# Predicted effects of substitutions in a nanobody against an AMIN-like domain

## Target and starting interface

The target was an AMIN-like domain-containing (lipo)protein from Nocardioides; the sequence shown may be one domain of it. All structures were computer models, and all binding effects were predictions derived from those modelled interfaces, not measurements.

Target sequence: MLVDVEVAEAEGFDRIVLEFSGRGTPGWVVNYVDEAVLDGSGEVVSLGGAAVLDIYASGTTWPAPNYYRGPSQFTPVNGGDVTDVYVGGTFEGYTQVLAGIDDEPVPFRVYALTAPSRLVIDVARRNAD

The binder was a nanobody, numbered sequentially along the chain rather than by an antibody scheme.

Starting binder sequence: QVQLVESGGGSAQPGGSLRLSCAVSGSTGPINRAGWFRQAPGKQRELVARIFVALDTPNYADSVKGRFTISRDNGWNTVYLQSNSLKPEDSAVYYCNVYIWNEAKGPLKAYWGQGTQVTVSS

The site combined strands carrying target Val29, Asn31, Tyr32, Asp54, Tyr56 and Tyr94 with loops carrying target Val33, Asp34, Val37 and Asp39. It was therefore partly greasy and aromatic, and partly acidic. In the starting model, binder Arg33 (CDR1) and Arg50 (CDR2) formed salt bridges with target Asp54 and Asp39. Binder CDR3 ran beside target Asn31 to Asp34, and framework residues Phe37, Gln44 and Leu47 covered the loop around target Gly40. This design was the first baseline.

## L55G and L108V

The first candidate changed two leucines. Binder Leu55, in CDR2, lay against target Val29 and Tyr94. Binder Leu108, in CDR3, covered target Asn31 and Val33 while its backbone paired with target Tyr32 and Asp34.

Computed binding went down, and the baseline stayed as it was. Gly55 had no lasting contact with the target. Val108 kept the backbone pairing and the contact with target Asn31 but lost target Val33. The likely reason is reduced greasy surface, though the two substitutions cannot be separated.

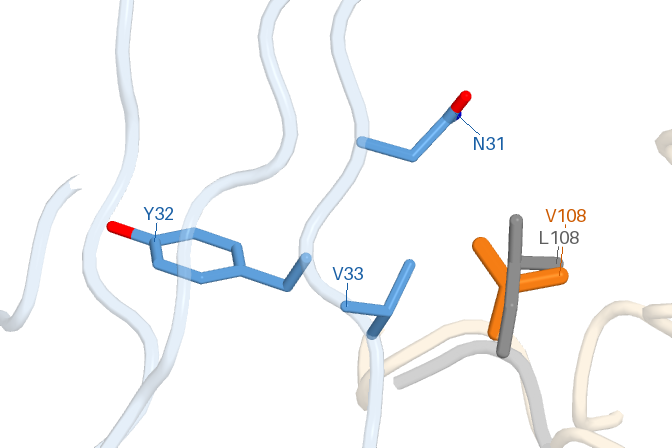
Close-up of L108V with target Asn31, Tyr32 and Val33; the old side chain is gray, the new one orange and the target's residues blue. These views use one predicted model apiece and draw its polar contacts as dashes; the text counts only contacts that most of the models share.

## P107L and L108H

The next candidate altered adjacent CDR3 positions. Binder Pro107 sat among target Tyr32, Val33, Asp34 and Pro105; binder Leu108 had the contacts described above.

There was no clear predicted change, so the baseline was kept. Leu107 touched the same four target residues as proline had. His108 retained the backbone pairing and target Asn31 but gave up target Val33. The largely preserved contacts may explain the flat result.

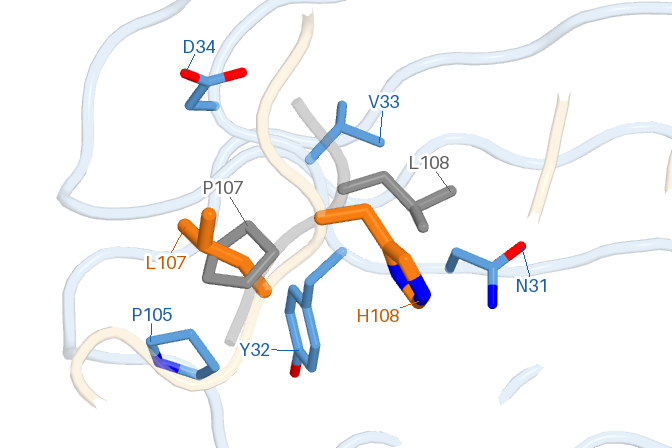
Close-up of P107L and L108H with target Asn31, Tyr32, Val33, Asp34 and Pro105.

## N59I and W101K

Binder Asn59, at the end of CDR2, touched target Glu92 and Tyr94. Binder Trp101, in CDR3, only just reached target Asn31. Both were replaced in this candidate.

It showed a predicted gain and became the new baseline, carrying N59I and W101K forward. Ile59 lay against target Phe91 and Tyr94, while Lys101 made no stable contact. A greasy side chain probably suits this aromatic patch better than a polar amide, but the share owed to W101K is unknown.

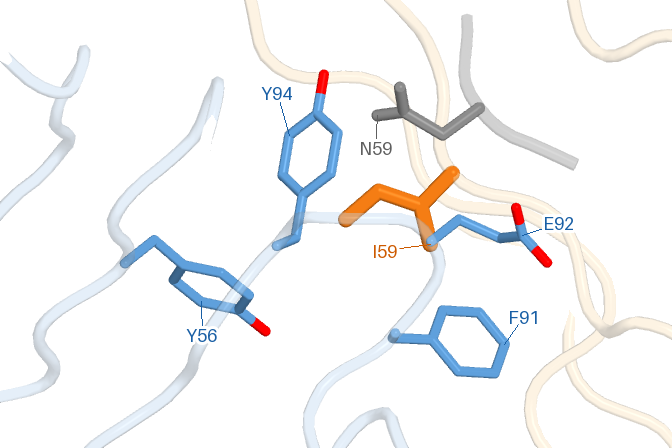
Close-up of N59I with target Tyr56, Phe91, Glu92 and Tyr94.

## P58W and A110F

Here two small or compact residues gave way to large aromatic ones. Binder Pro58, in CDR2, was at the fringe of target Tyr94. Binder Ala110, in CDR3, made a backbone hydrogen bond to target Asp34 and touched target Glu35.

The candidate suffered a large predicted loss, leaving the baseline in place. Trp58 found no stable partner. Phe110 kept the backbone hydrogen bond and shifted its side-chain contact to target Val37. These contacts do not account for so large a drop.

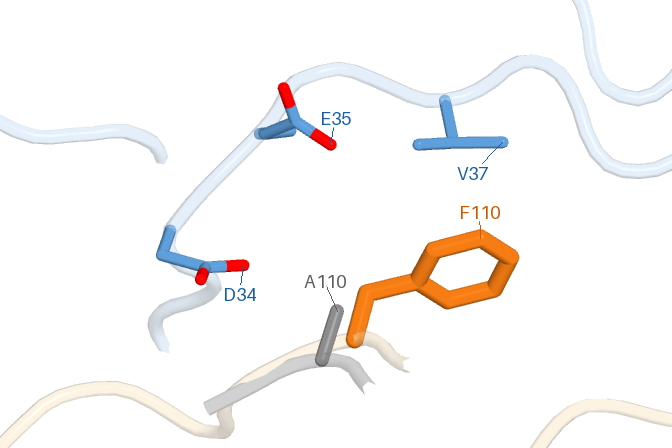
Close-up of A110F with target Asp34, Glu35 and Val37.

## R50E and L108Y

Binder Arg50 held its salt bridge with target Asp39, and binder Leu108 still covered target Asn31 and Val33. This candidate reversed the charge at the first position and placed an aromatic ring at the second.

Computed binding fell sharply, and the baseline was retained. The model did not settle on a trustworthy interface, so no new contacts can be described. Repulsion between Glu50 and the acidic target Asp39 is a plausible contributor, but L108Y was changed at the same time.

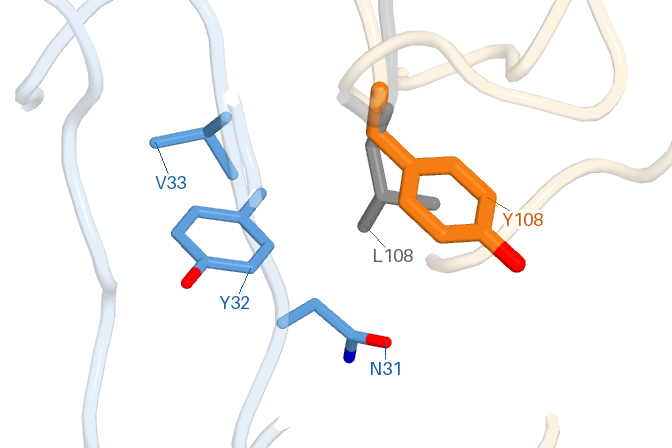
Close-up of L108Y with target Asn31, Tyr32 and Val33.

## L55I and P107T

In the baseline, binder Leu55 touched target Val29 and Tyr94, and binder Pro107 touched target Tyr32, Val33 and Asp34. Each was exchanged for a residue of fairly similar size.

A predicted gain followed, and the candidate became the baseline, adding L55I and P107T to N59I and W101K. Ile55 kept only target Val29. Thr107 stayed against target Tyr32 and Val33 and gained a hydrogen bond to target Asp34. That polar contact beside an acidic residue may have helped, although neither substitution was tested alone.

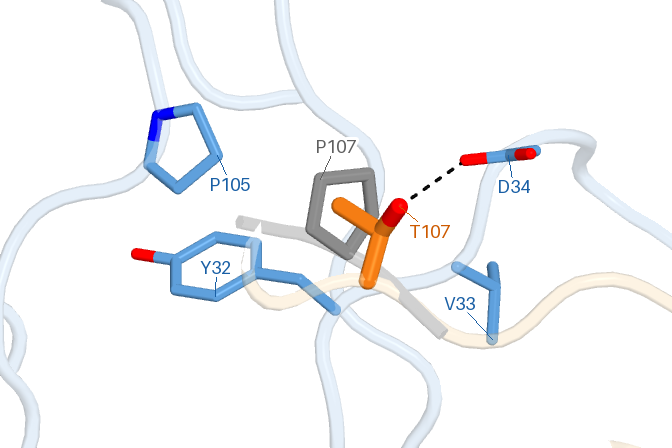
Close-up of P107T with target Tyr32, Val33, Asp34 and Pro105.

## Y99F and G106L

Two CDR3 positions with marginal contacts were changed next. Binder Tyr99 was only loosely near target Val37, and binder Gly106 was similarly distant from target Tyr32.

Predicted binding was essentially unchanged, so the baseline stood. Phe99 made firmer contact with target Val37, whereas Leu106 was no closer to target Tyr32 than glycine had been. The tyrosine hydroxyl had no recorded hydrogen bond to lose, which fits the neutral outcome.

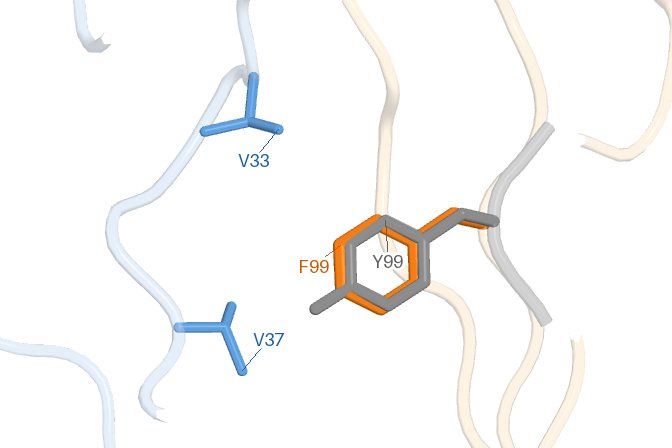
Close-up of Y99F with target Val33 and Val37.

## R50K and L108Y

L108Y returned with a milder partner: binder Arg50, bridged to target Asp39, became lysine. Binder Leu108 had its usual contacts with target Asn31 and Val33 and its backbone pairing.

Computed binding went down, and the baseline was not replaced. Lys50 preserved the salt bridge, and Tyr108 preserved the backbone pairing and target Asn31 but not target Val33. The lost greasy contact may matter. Unlike the candidate with Glu50, this one kept a readable interface, consistent with a need for positive charge at position 50.

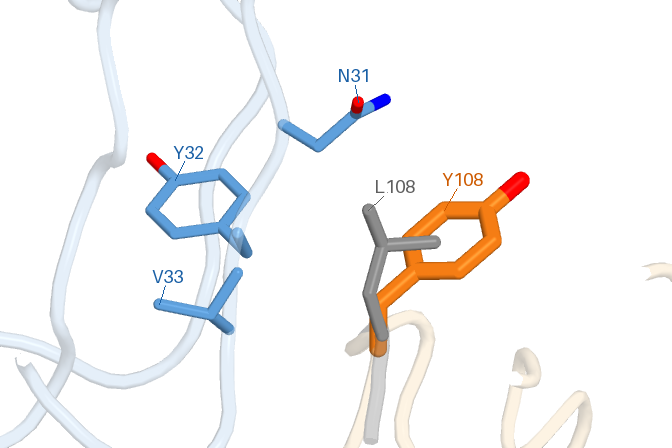
Close-up of L108Y with target Asn31, Tyr32 and Val33.

## R50Y and T107H

This candidate replaced binder Arg50, still paired with target Asp39, and binder Thr107, which touched target Tyr32 and Val33 and hydrogen-bonded to target Asp34.

The result was a large predicted loss, with the baseline unchanged. Tyr50 hardly reached target Asp39, and His107 kept only target Tyr32. Binder Lys105 also lost its salt bridge with target Asp34. Missing charge pairing with the acidic loops is the likeliest reason, but the two substitutions share the result.

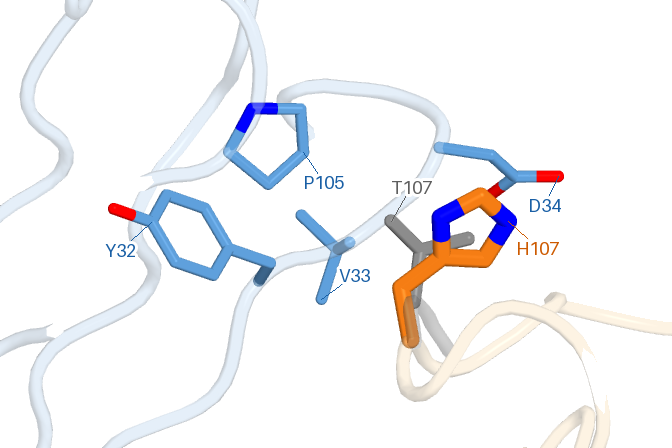
Close-up of T107H with target Tyr32, Val33, Asp34 and Pro105.

## I55S and Y99F

Binder Ile55 rested against target Val29, and binder Tyr99 remained only loosely near target Val37. Serine and phenylalanine took their places.

No meaningful change was predicted, and the baseline remained. Ser55 lost its stable target contact, while Phe99 again met target Val37. One effect may have offset the other, or both may be small; the contacts cannot distinguish these cases.

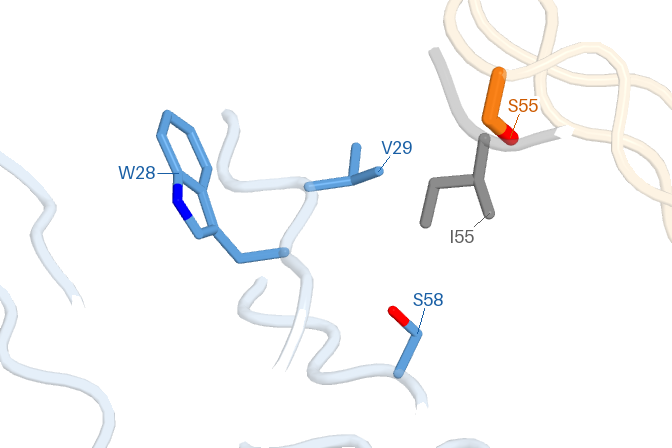
Close-up of I55S with target Trp28, Val29 and Ser58.

## R33Y and L108A

Binder Arg33 made three kinds of contact: a hydrogen bond to target Asn31, a salt bridge with target Asp54 and packing against target Tyr56. It was changed together with binder Leu108, which covered target Asn31 and Val33.

Computed binding dropped heavily, and the baseline was kept. Tyr33 still touched target Asn31 and Tyr56 and hydrogen-bonded to target Asp54, but it could not supply a positive charge. Ala108 retained only the backbone pairing. Lost charge and lost greasy surface are both credible causes.

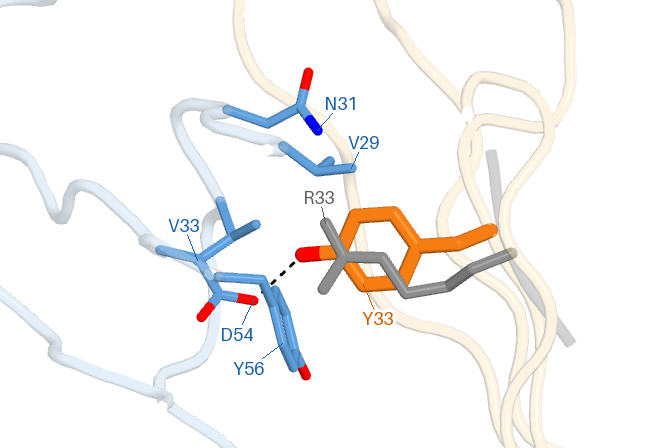
Close-up of R33Y with target Val29, Asn31, Val33, Asp54 and Tyr56.

## R33V and I59V

The same arginine, with the same three contacts, was now replaced by valine. Binder Ile59, which lay against target Tyr94, was also shortened to valine.

Another large predicted loss resulted, and the baseline held. Val33 made no stable contact with the target, while Val59 still touched target Tyr94. The loss therefore probably lies mainly with position 33, where an uncharged side chain left target Asp54 unpaired.

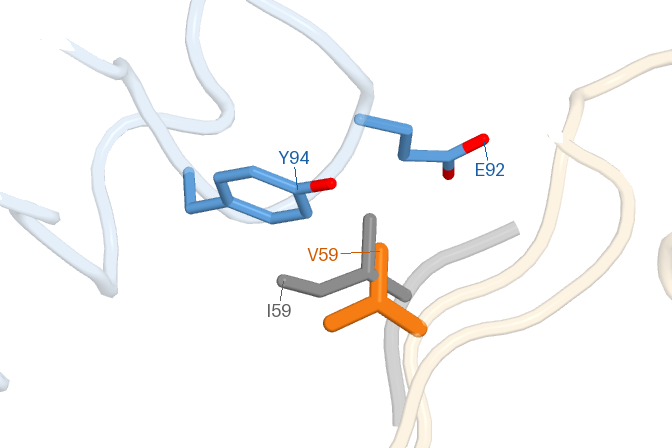
Close-up of I59V with target Glu92 and Tyr94.

## R33T and Y99S

Threonine was then placed at binder position 33, again removing the arginine that bridged target Asp54. Binder Tyr99, loosely near target Val37, became serine.

Computed binding again fell steeply, so the baseline did not change. Neither new residue held a stable target contact. Some contacts from binder Phe52, Ile59 and Lys65 increased, yet they did not compensate. The missing positive charge is again the simplest explanation.

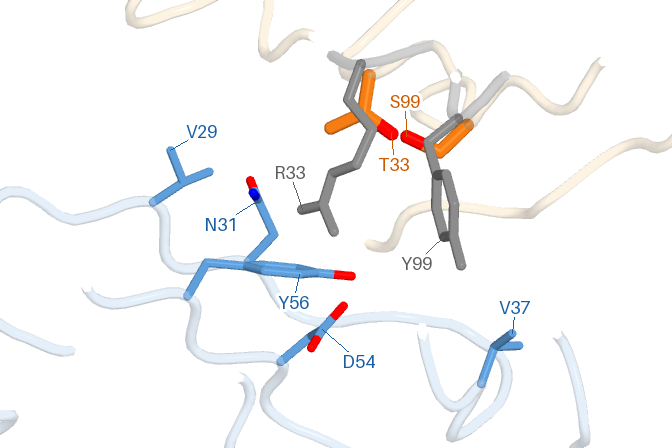
Close-up of R33T and Y99S with target Val29, Asn31, Val37, Asp54 and Tyr56.

## A54V and T107F

Binder Ala54, in CDR2, was at the margin of target Val29. Binder Thr107 kept its contacts with target Tyr32 and Val33 and its hydrogen bond to target Asp34. Both received bulkier side chains.

The candidate showed a large predicted loss and was not carried forward. Val54 touched target Val29, and Phe107 covered target Tyr32, Val33 and Asp34, but the hydrogen bond was gone. Phenylalanine cannot replace that polar contact, though this may be only part of the cause.

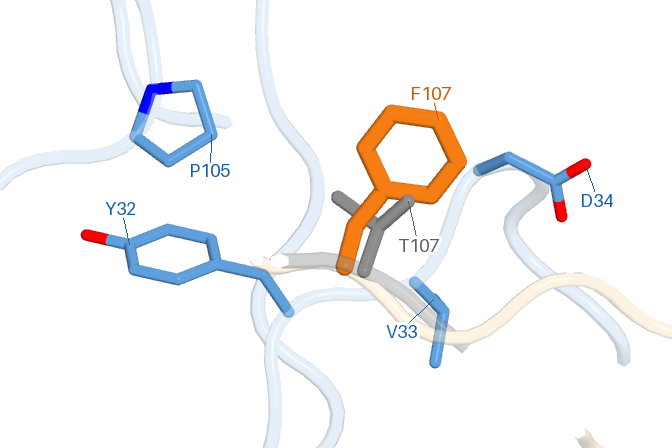
Close-up of T107F with target Tyr32, Val33, Asp34 and Pro105.

## I55V and I59L

The last candidate exchanged greasy residues for greasy residues. Binder Ile55 lay against target Val29, and binder Ile59 against target Tyr94.

Predicted binding held steady, and the baseline was final. Val55 sat only at the edge of target Val29 and Tyr94, while Leu59 touched both target Phe91 and Tyr94. Similar greasy character probably explains the tolerance.

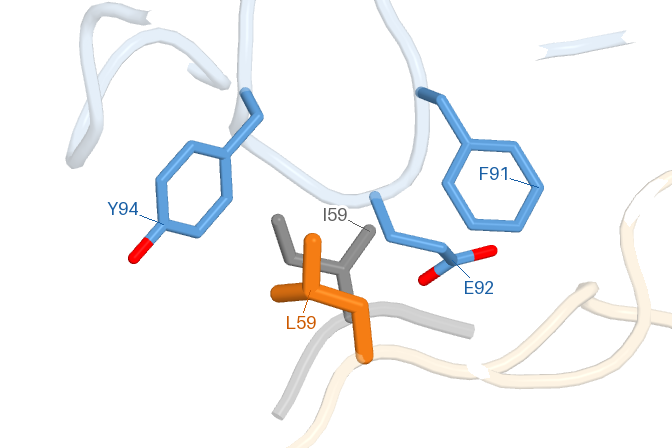
Close-up of I59L with target Phe91, Glu92 and Tyr94.

## Final design

The best design carried N59I, W101K, L55I and P107T, with a large predicted gain over the start.

Final binder sequence: QVQLVESGGGSAQPGGSLRLSCAVSGSTGPINRAGWFRQAPGKQRELVARIFVAIDTPIYADSVKGRFTISRDNGWNTVYLQSNSLKPEDSAVYYCNVYIKNEAKGTLKAYWGQGTQVTVSS

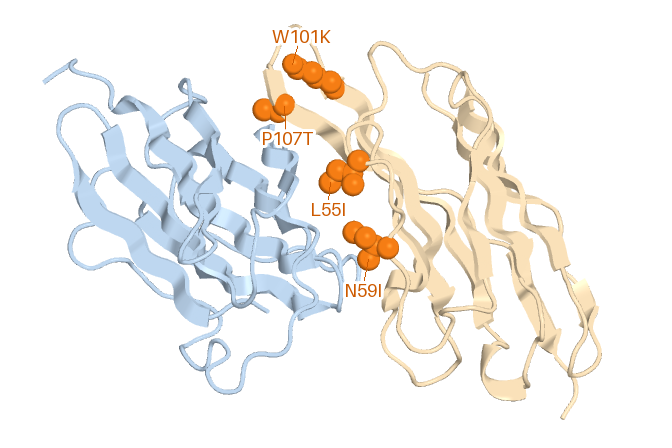
The whole final complex, with the target pale blue, the binder pale orange and the side chains that differ from the start shown as orange spheres.

## What this target wants from a binder

The predictions favor positive charge facing the acidic residues of the target. Arginine at binder position 33 has the clearest support: tyrosine, valine and threonine each came with a large predicted loss, alongside three different partners. Arginine is also favored at position 50, opposite target Asp39. Glutamate and tyrosine there accompanied large losses and lysine a smaller one, always with a second substitution.

At position 59, a greasy side chain facing target Tyr94 is favored. Isoleucine arrived with a gain and leucine was tolerated; valine kept the contact, but its effect was masked by the loss of Arg33. Position 55 appears more forgiving, since isoleucine, valine and serine were all compatible with the best predicted level.

In CDR3, leucine at position 108 remains the safest choice, covering target Val33 while its backbone pairs with the neighboring strand. No replacement improved on it, though none was tested alone. Threonine at position 107 is favored for combining packing with a hydrogen bond to target Asp34; histidine and phenylalanine came with large losses in paired changes. Position 99 accepts phenylalanine.

The predictions advise against removing the arginines, placing negative charge near target Asp39, or assuming that a bulkier aromatic residue will help simply because it touches more of the target.